# Designing a nanobody against MsrB

The target is peptide methionine sulfoxide reductase MsrB.

Target sequence: MSKKNLDHLSEEQRYVTQEKGTEAPFTGELLHNKESGTYQCVCCGADLFSSDTKFDSGTGWPSFYDVMSSTAVKVEVDHSHGMVRQEVLCGSCNAHLGHVFNDGPDPTGLRYCINSLSLEFEKD

Starting nanobody (numbered sequentially, without an antibody scheme): QLQLVESGGGLVQAGGSMRLSCAASGSIEYYLMGWHRQAPGKQRELVAAISDGGSGYDDSVKGRFTISRDNTKNTVYLQMNSLKVEDTAVYYCARGEGFLSLWKYWGQGTQVTVSS

Predicted complex (target, then binder):
């Protein structure tokens, strides 16, 4: 039984990644980030999304139309509140990241709606 | 089909306050709700939103506007304080299809005019 070292996380980051919380809209530090680089799991440092796939969805959360690699994330069904959602988890450590929807832009048609608190940005 | 009806707009002096209301014909609990505005010649922009995770604001209105909701009345509010001429716009209430969905349902809009 290995314990993930989470001592570097704030309370808010733990709420999001470990308790499946959703940050308030507009509050994410990375929401408006347009710099070139890589978005990594705040918990384990795994590469999750490239800045090349980030887009402005007109909501209040960071949005990506694709993942860094086929194993970067896991997708699980979420039945919360009488609705079916696809939960997005870090593929390496299972941290909760957000949700994915089929209303995104070309080329994938996907929108990964991701909590900024689940991410850390590595500038190129 | 969900209906959203805004009210409370009108003419106000700069520095004044105004409260907008958005009455929904169905539940707003557990849904993403937002206030958007469109000034003449500009694109519609989200200025405030509220969800399970709390509320948030565009920088242009932060500290001056407050979004709130009354789930028992299916009503969302936008309290606007310290109004500026640049806040002049048609204000639209919107609801997503779910918690994080794109905006699907829109009201007709209510005009807010801030005079100097």
């Amino acid at each position: 039984m290995s314990k993930k070292n989470l001592d570097h996380l704030s309370e808010e980051q733990r709420y999001v990644t470990q308790e499946k919380g959703t940050e308030a809209p507009f509050t994410g530090e990375l929401l408006h980030n347009k710099e070139s680089g890589t978005y990594q799991c705040v918990c384990c440092g795994a590469d999750l999304f490239s800045s090349d796939t980030k887009f402005d969805s007109g909501t209040g959360w960071p949005s990506f139309y694709d993942v860094m690699s086929s194993t970067a994330v896991k997708v699980e069904v979420d039945h919360s509140h009488g609705m079916v959602r696809q939960e997005v988890l870090c593929g390496s450590c299972n941290a909760h990241l957000g949700h994915v929807f089929n209303d995104g832009p070309d080329p994938t048609g996907l929108r990964y709606c991701i909590n900024s608190l689940s991410l850390e940005f590595e500038k190129d | 089909q969900l209906q959203l009806v805004e009210s409370g707009g009108g003419l106000v002096q700069a520095g004044g306050s105004m409260r907008l209301s958005c009455a929904a014909s169905g539940s707003i609990e557990y849904y993403l709700m937002g206030w958007h505005r469109q000034a003449p010649g500009k694109q519609r922009e989200l200025v405030a939103a509220i969800s399970d995770g709390g509320s948030g604001y565009d920088d242009s209105v932060k500290g001056r506007f407050t979004i709130s909701r009354d789930n028992t009345k299916n009503t969302v509010y936008l309290q606007m304080n310290s109004l500026k001429v640049e806040d002049t716009a048609v204000y639209y209430c919107a609801r997503g299809e779910g918690f994080l969905s794109l905006w699907k349902y829109w009201g007709q809009g209510t005009q807010v005019t801030v005079s100097s």

All structures and binding outcomes described here are computed predictions rather than measurements.

## The CDR3 and CDR2 loops

In the binder's CDR3, F99 rests against H81 and R85 of the target. What happens when F99E exchanges its aromatic ring for an acid?

Result: The calculation favors this design, which becomes the parent sequence for further replacements. E99 only grazes target W61 and R85, while binder G56 gains a backbone-to-backbone hydrogen bond with target P25. A negative charge may suit the neighborhood of the arginine, although no salt bridge forms here.

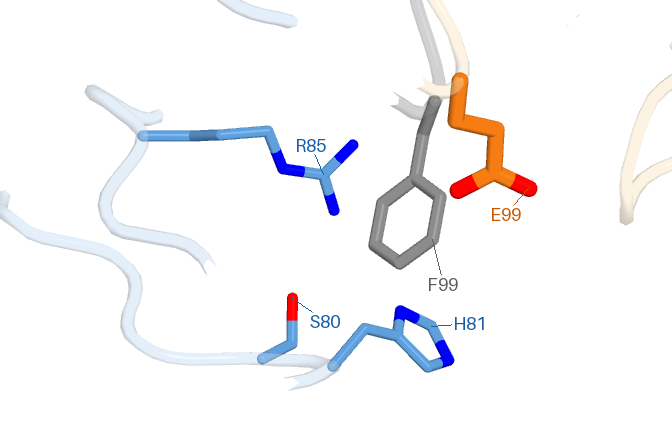
F99E near target S80, H81 and R85, with the old side chain in gray, the new one in orange and target residues in blue. The close-ups each come from a single predicted structure, whose polar contacts are dashed; the text goes by what most predictions agree on, which may be fewer bonds.

G53, in the binder's CDR2, lies just within reach of target T22 and A24. What does G53S do by adding a small polar side chain?

Result: Serine is favored and joins the parent sequence. It sits against T22 and hydrogen-bonds to the backbone of target E23. The likely benefit is a hydroxyl placed where this target loop offers a main-chain partner.

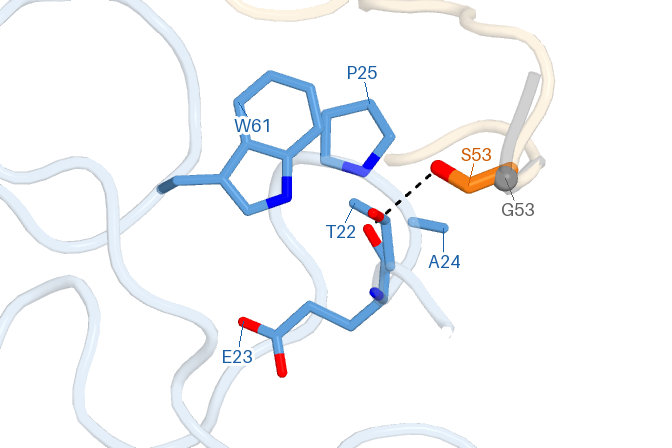
G53S with target T22, E23, A24, P25 and W61.

Binder L100 contacts target W61, H99, F101 and C113, and its backbone hydrogen-bonds to R111. How does the longer, unbranched side chain of L100M compare?

Result: L100M is favored by the calculation and carried forward. Methionine keeps W61, F101, C113 and the R111 bond, gives up H99, and reaches target G98, I114 and N115. Its flexible chain probably threads further into this aromatic pocket than leucine can. Elsewhere, binder S53 stops packing against T22 and moves its hydrogen bond to the T22 backbone, binder E99 settles against T22, and binder G56 loses its bond to P25.

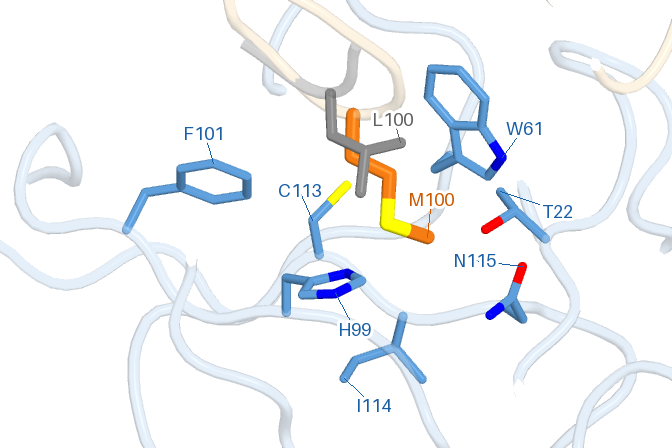
L100M among target W61, H99, F101, C113, I114 and N115.

## The edges of the interface

G96 in the binder's CDR3 has no lasting contact with the target. Does the methyl group added by G96A matter?

Result: The calculation is essentially indifferent, so glycine stays. Alanine also remains clear of the target, and the loop appears to tolerate it.

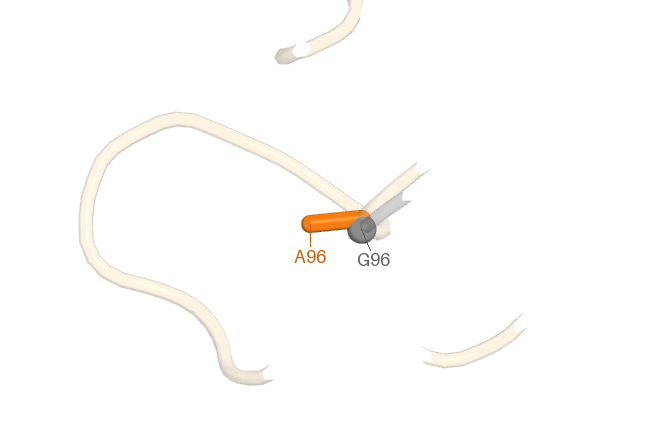
G96A, with no target residue near enough to show.

Binder W103 hydrogen-bonds to the backbone of target G58. What follows from W103F, which keeps an aromatic ring but removes the donor?

Result: The design is neither favored nor disfavored, and the parent sequence is unchanged. F103 makes no stable target contact, suggesting that the lost bond contributes little.

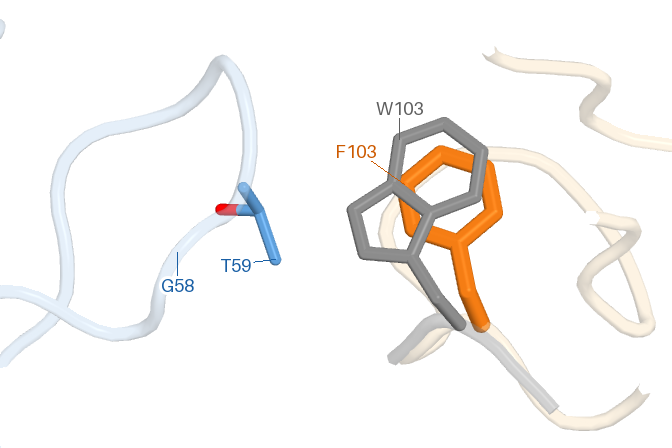
W103F beside target G58 and T59.

Y30 in the binder's CDR1 touches target H81 in the starting design but has no consistent partner in the current parent sequence. What is the effect of Y30N?

Result: The two designs come out about level, and tyrosine is retained. Asparagine finds no partner either, which probably explains why size matters little here.

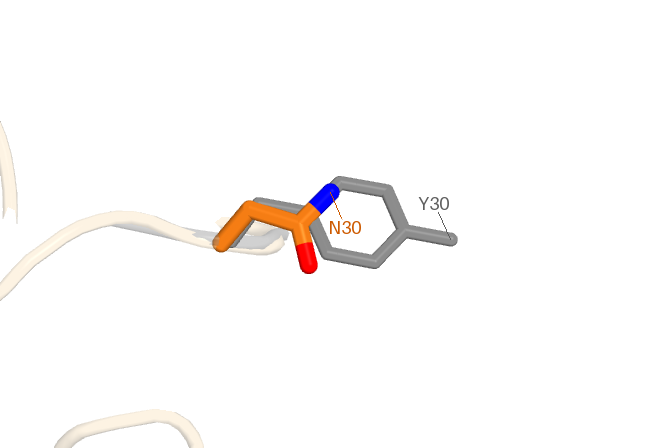
Y30N, with no target residue in drawing range.

## Around target T22, P25 and W61

Binder E99 now leans on target T22 and W61, and its backbone hydrogen-bonds to R85. How does the loop respond to the rigid ring of E99P?

Result: Proline is strongly disfavored, and E99 stays. P99 contacts target M83 instead, while binder M100 loses G98, I114 and N115. New hydrogen bonds from binder D52 to target H81 and from binder S53 to the E23 backbone do not compensate. Proline may restrict the shapes available to CDR3, in this case disturbing the neighboring methionine.

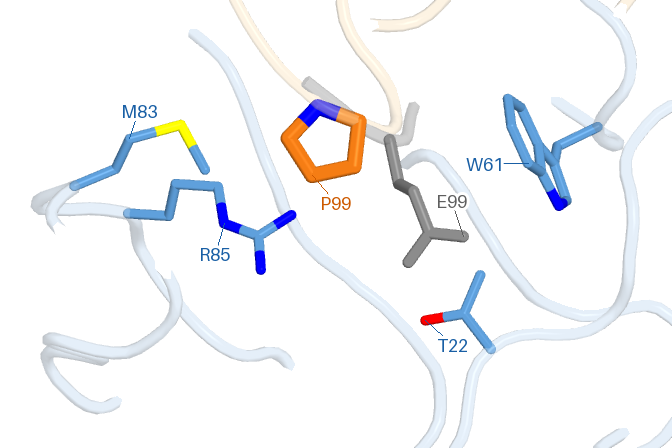
E99P with target T22, W61, M83 and R85.

A49 in the binder's CDR2 sits against target P25. What comes of placing a larger hydrophobic group there with A49I?

Result: The calculation disfavors it by a wide margin, so alanine remains. Isoleucine touches target F26 and W61 as well as P25, and binder M100 loses N115. The branched side chain probably crowds a space that fits a methyl group, so touching more residues need not mean fitting better.

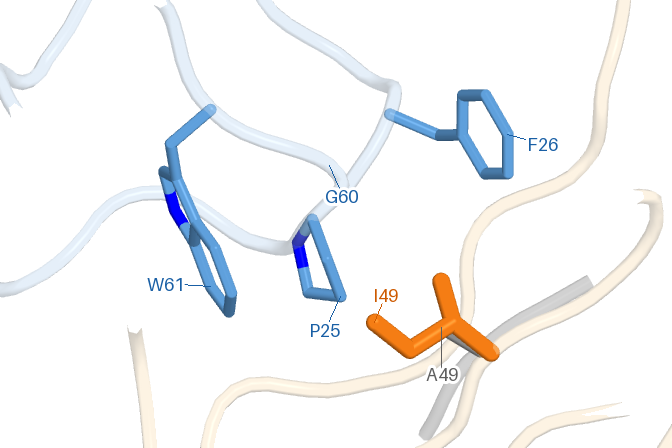
A49I with target P25, F26, G60 and W61.

Binder S53 hydrogen-bonds to the target's T22 backbone and lies against A24. What if S53M substitutes a long, nonpolar chain?

Result: This design is disfavored and set aside. Methionine reaches target Y15 but gives up serine's interactions. Together with the preference for serine over glycine, this suggests that a short hydrogen-bonding side chain suits the site.

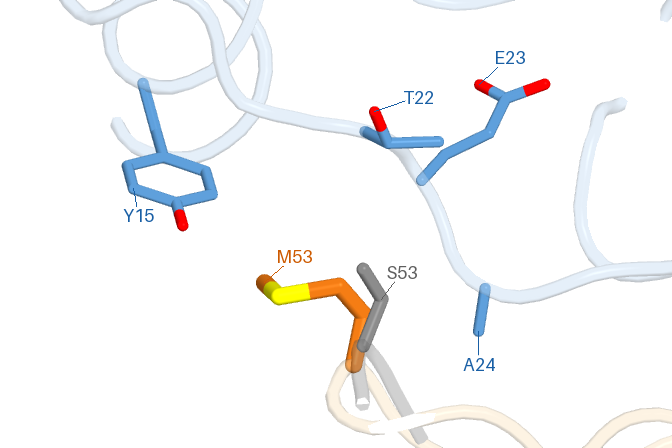
S53M near target Y15, T22, E23 and A24.

L32 in the binder's CDR1 touches target W61, while binder W103 still bonds to the G58 backbone. How does L32Y/W103F fare?

Result: The pair is favored by the calculation, and both replacements enter the parent sequence. Y32 lies against target P25, T59 and W61 and hydrogen-bonds to the T59 backbone. F103 only brushes G58, and binder M100 loses N115. Since W103F alone is neutral in the same parent sequence, the gain probably comes from tyrosine, whose ring offers broad packing while its hydroxyl engages the main chain.

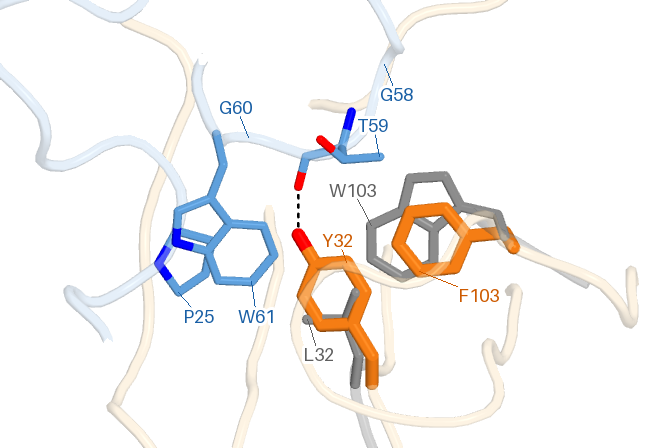
L32Y/W103F with target P25, G58, T59, G60 and W61.

Binder S51 makes faint contact with target P25 and W61, while binder E99 touches T22 and keeps its backbone bond to R85. What does S51A/E99P do in this setting?

Result: The calculation disfavors the combination, and neither replacement is kept. A51 skims P25, P99 meets target H81, and binder S53 gains a bond to the E23 backbone. The R85 bond survives this time, so its loss cannot explain both proline outcomes. Loop restriction remains plausible, but the effect of S51A cannot be separated from it.

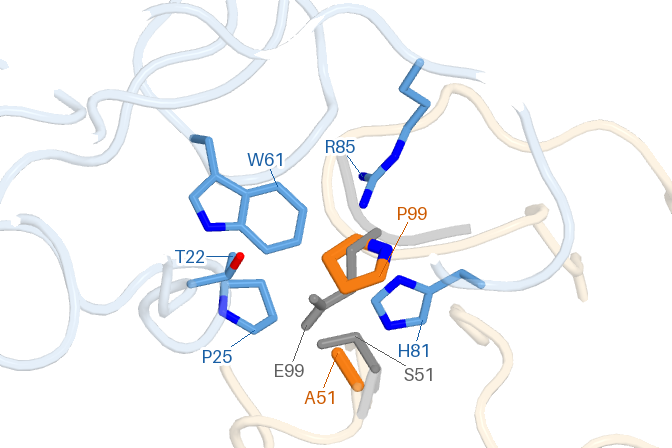
S51A/E99P with target T22, P25, W61, H81 and R85.

With binder S51 still at the fringe of target P25 and W61, what happens when S51D introduces a charge?

Result: Aspartate is disfavored, leaving serine in place. Its contacts remain just as faint, while binder S53 gains contact with A24 and binder E99 forms a salt bridge with R85. These changes do not explain the outcome, although holding a carboxylate near nonpolar rings may be costly.

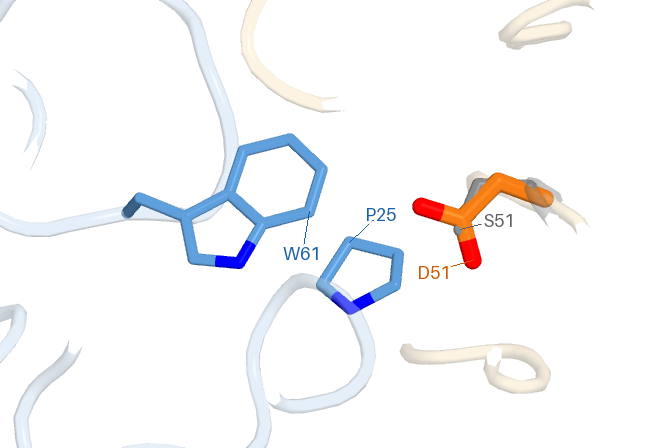
S51D beside target P25 and W61.

## Target F26 and the pocket at F101

Binder D58 rests against the ring of target F26. How does D58F, which sets one aromatic residue against another, compare?

Result: D58F is disfavored by the calculation and dropped. Phenylalanine contacts the same F26 and gains no other partner. The contacts offer no clear cause, though a partly exposed position might prefer a polar group.

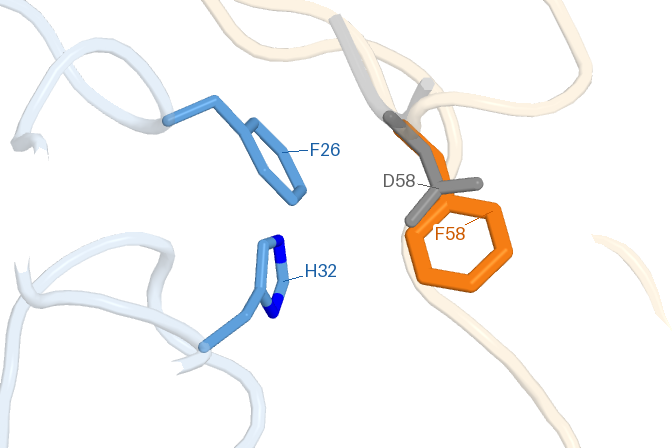
D58F near target F26 and H32.

Binder D58 still lies on F26, and binder S101 lightly touches target T59, F101 and R111. What is the effect of D58Y/S101Q?

Result: The pair is disfavored, so the parent sequence stands. Y58 keeps the F26 contact, and binder Q101 settles against target F101. Neither replacement is tested alone, but the outcome agrees with D58F in suggesting that an aromatic ring at position 58 is unhelpful.

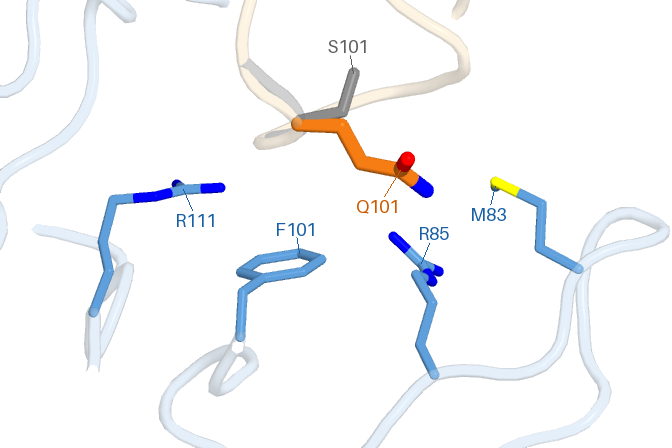
S101Q with target M83, R85, F101 and R111.

Binder M100 is surrounded by target W61, G98, F101, C113 and I114, with its backbone bonded to R111. What changes with the similarly hydrophobic M100I?

Result: The calculation strongly disfavors isoleucine, and methionine stays. I100 keeps W61, F101 and the R111 bond and picks up target H99, but loses G98, C113 and I114. Binder E99 also loses its T22 contact and R85 bond, while binder S53 returns to resting on T22 and bonding to E23. As methionine also outperforms leucine, shape seems decisive: branched chains apparently cannot reach as far into the pocket.

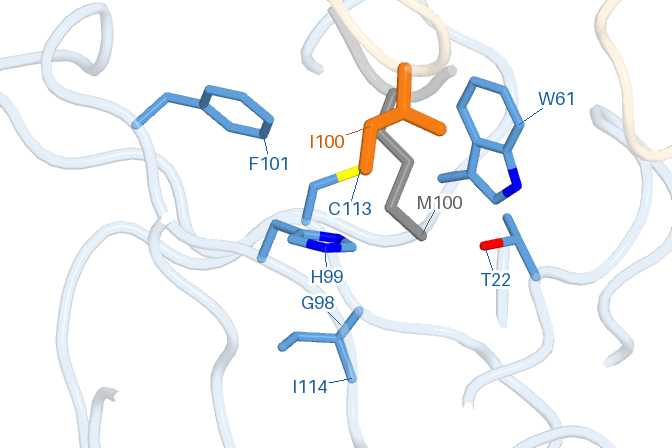
M100I among target W61, G98, H99, F101, C113 and I114.

## CDR2 along target A24 to T27

Binder G56 makes only glancing contact with target P25 and F26. What happens when G56I places a branched side chain there?

Result: The design is heavily disfavored, and glycine is retained. I56 presses on target A24 and P25, but binder Y32 loses its bond to T59, binder L46 leaves T59, and binder A49 leaves P25. New contacts of binder Y30, E99 and M100 with target H81, W61 and N115, respectively, do not make up for this. The added bulk, or the loss of glycine's backbone freedom, probably shifts how the nanobody sits.

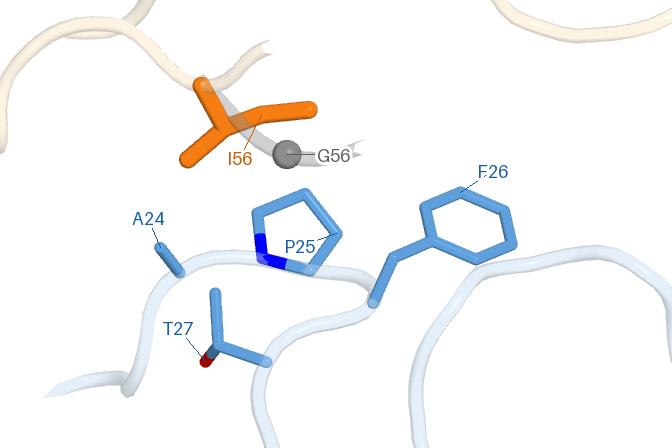
G56I with target A24, P25, F26 and T27.

Binder S55 skirts target A24, P25 and T27. Does removing its hydroxyl with S55A make a difference?

Result: The calculation shows no clear preference, so serine stays. Alanine makes the same light contacts, suggesting that the hydroxyl does little at the interface.

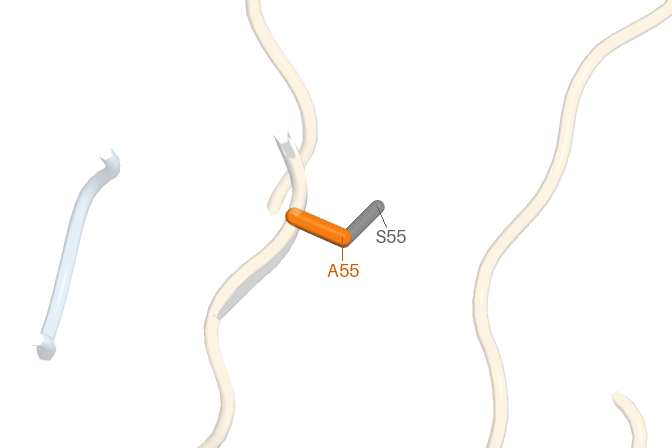
S55A, with no target residue close enough to be drawn.

## What the MsrB surface asks of a binder

The best design carries L32Y/G53S/F99E/L100M/W103F. The calculation strongly favors it over the starting nanobody, and its interface is predicted with confidence.

Final sequence: QLQLVESGGGLVQAGGSMRLSCAASGSIEYYYMGWHRQAPGKQRELVAAISDSGSGYDDSVKGRFTISRDNTKNTVYLQMNSLKVEDTAVYYCARGEGEMSLFKYWGQGTQVTVSS

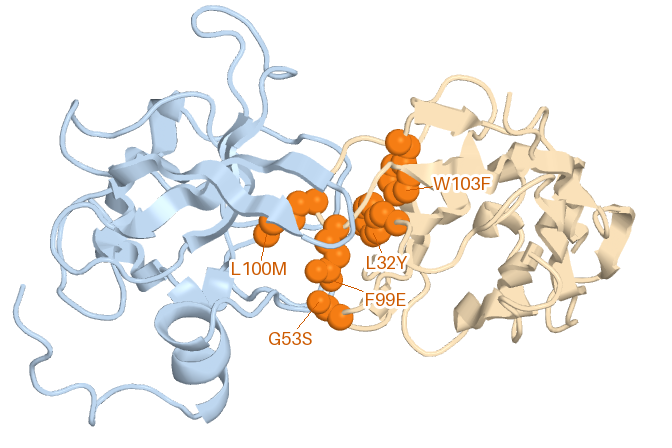
The final complex, with the target in pale blue, the binder in pale orange and side chains that differ from the start as orange spheres.

The predictions favor a long, unbranched methionine at binder position 100, reaching among target W61, G98, F101, C113 and I114 while its backbone bonds to R111. Beside it, they prefer glutamate at 99, which touches T22 and bonds through its backbone to R85. They also favor hydroxyls that meet the target's main chain: a small serine at 53 for T22 and, by inference from a paired replacement, tyrosine at 32 for T59, with its ring against P25 and W61.

The rest of the modelled interface comes from binder L46 on target F26 and T59, binder A49 on P25, binder D58 on F26, and binder L102 on D103 and R111. The two leucines are never varied, so their preferences are unknown.

In the binder, the predictions argue most strongly against isoleucine at 49, 56 or 100 and proline at 99. They also disfavor aspartate at 51, methionine at 53 and an aromatic ring at 58, whereas positions 30, 55, 96 and 103 tolerate the replacements tried. Overall, they favor reaching deep into the pocket while keeping the CDR2 residues that face target P25 small.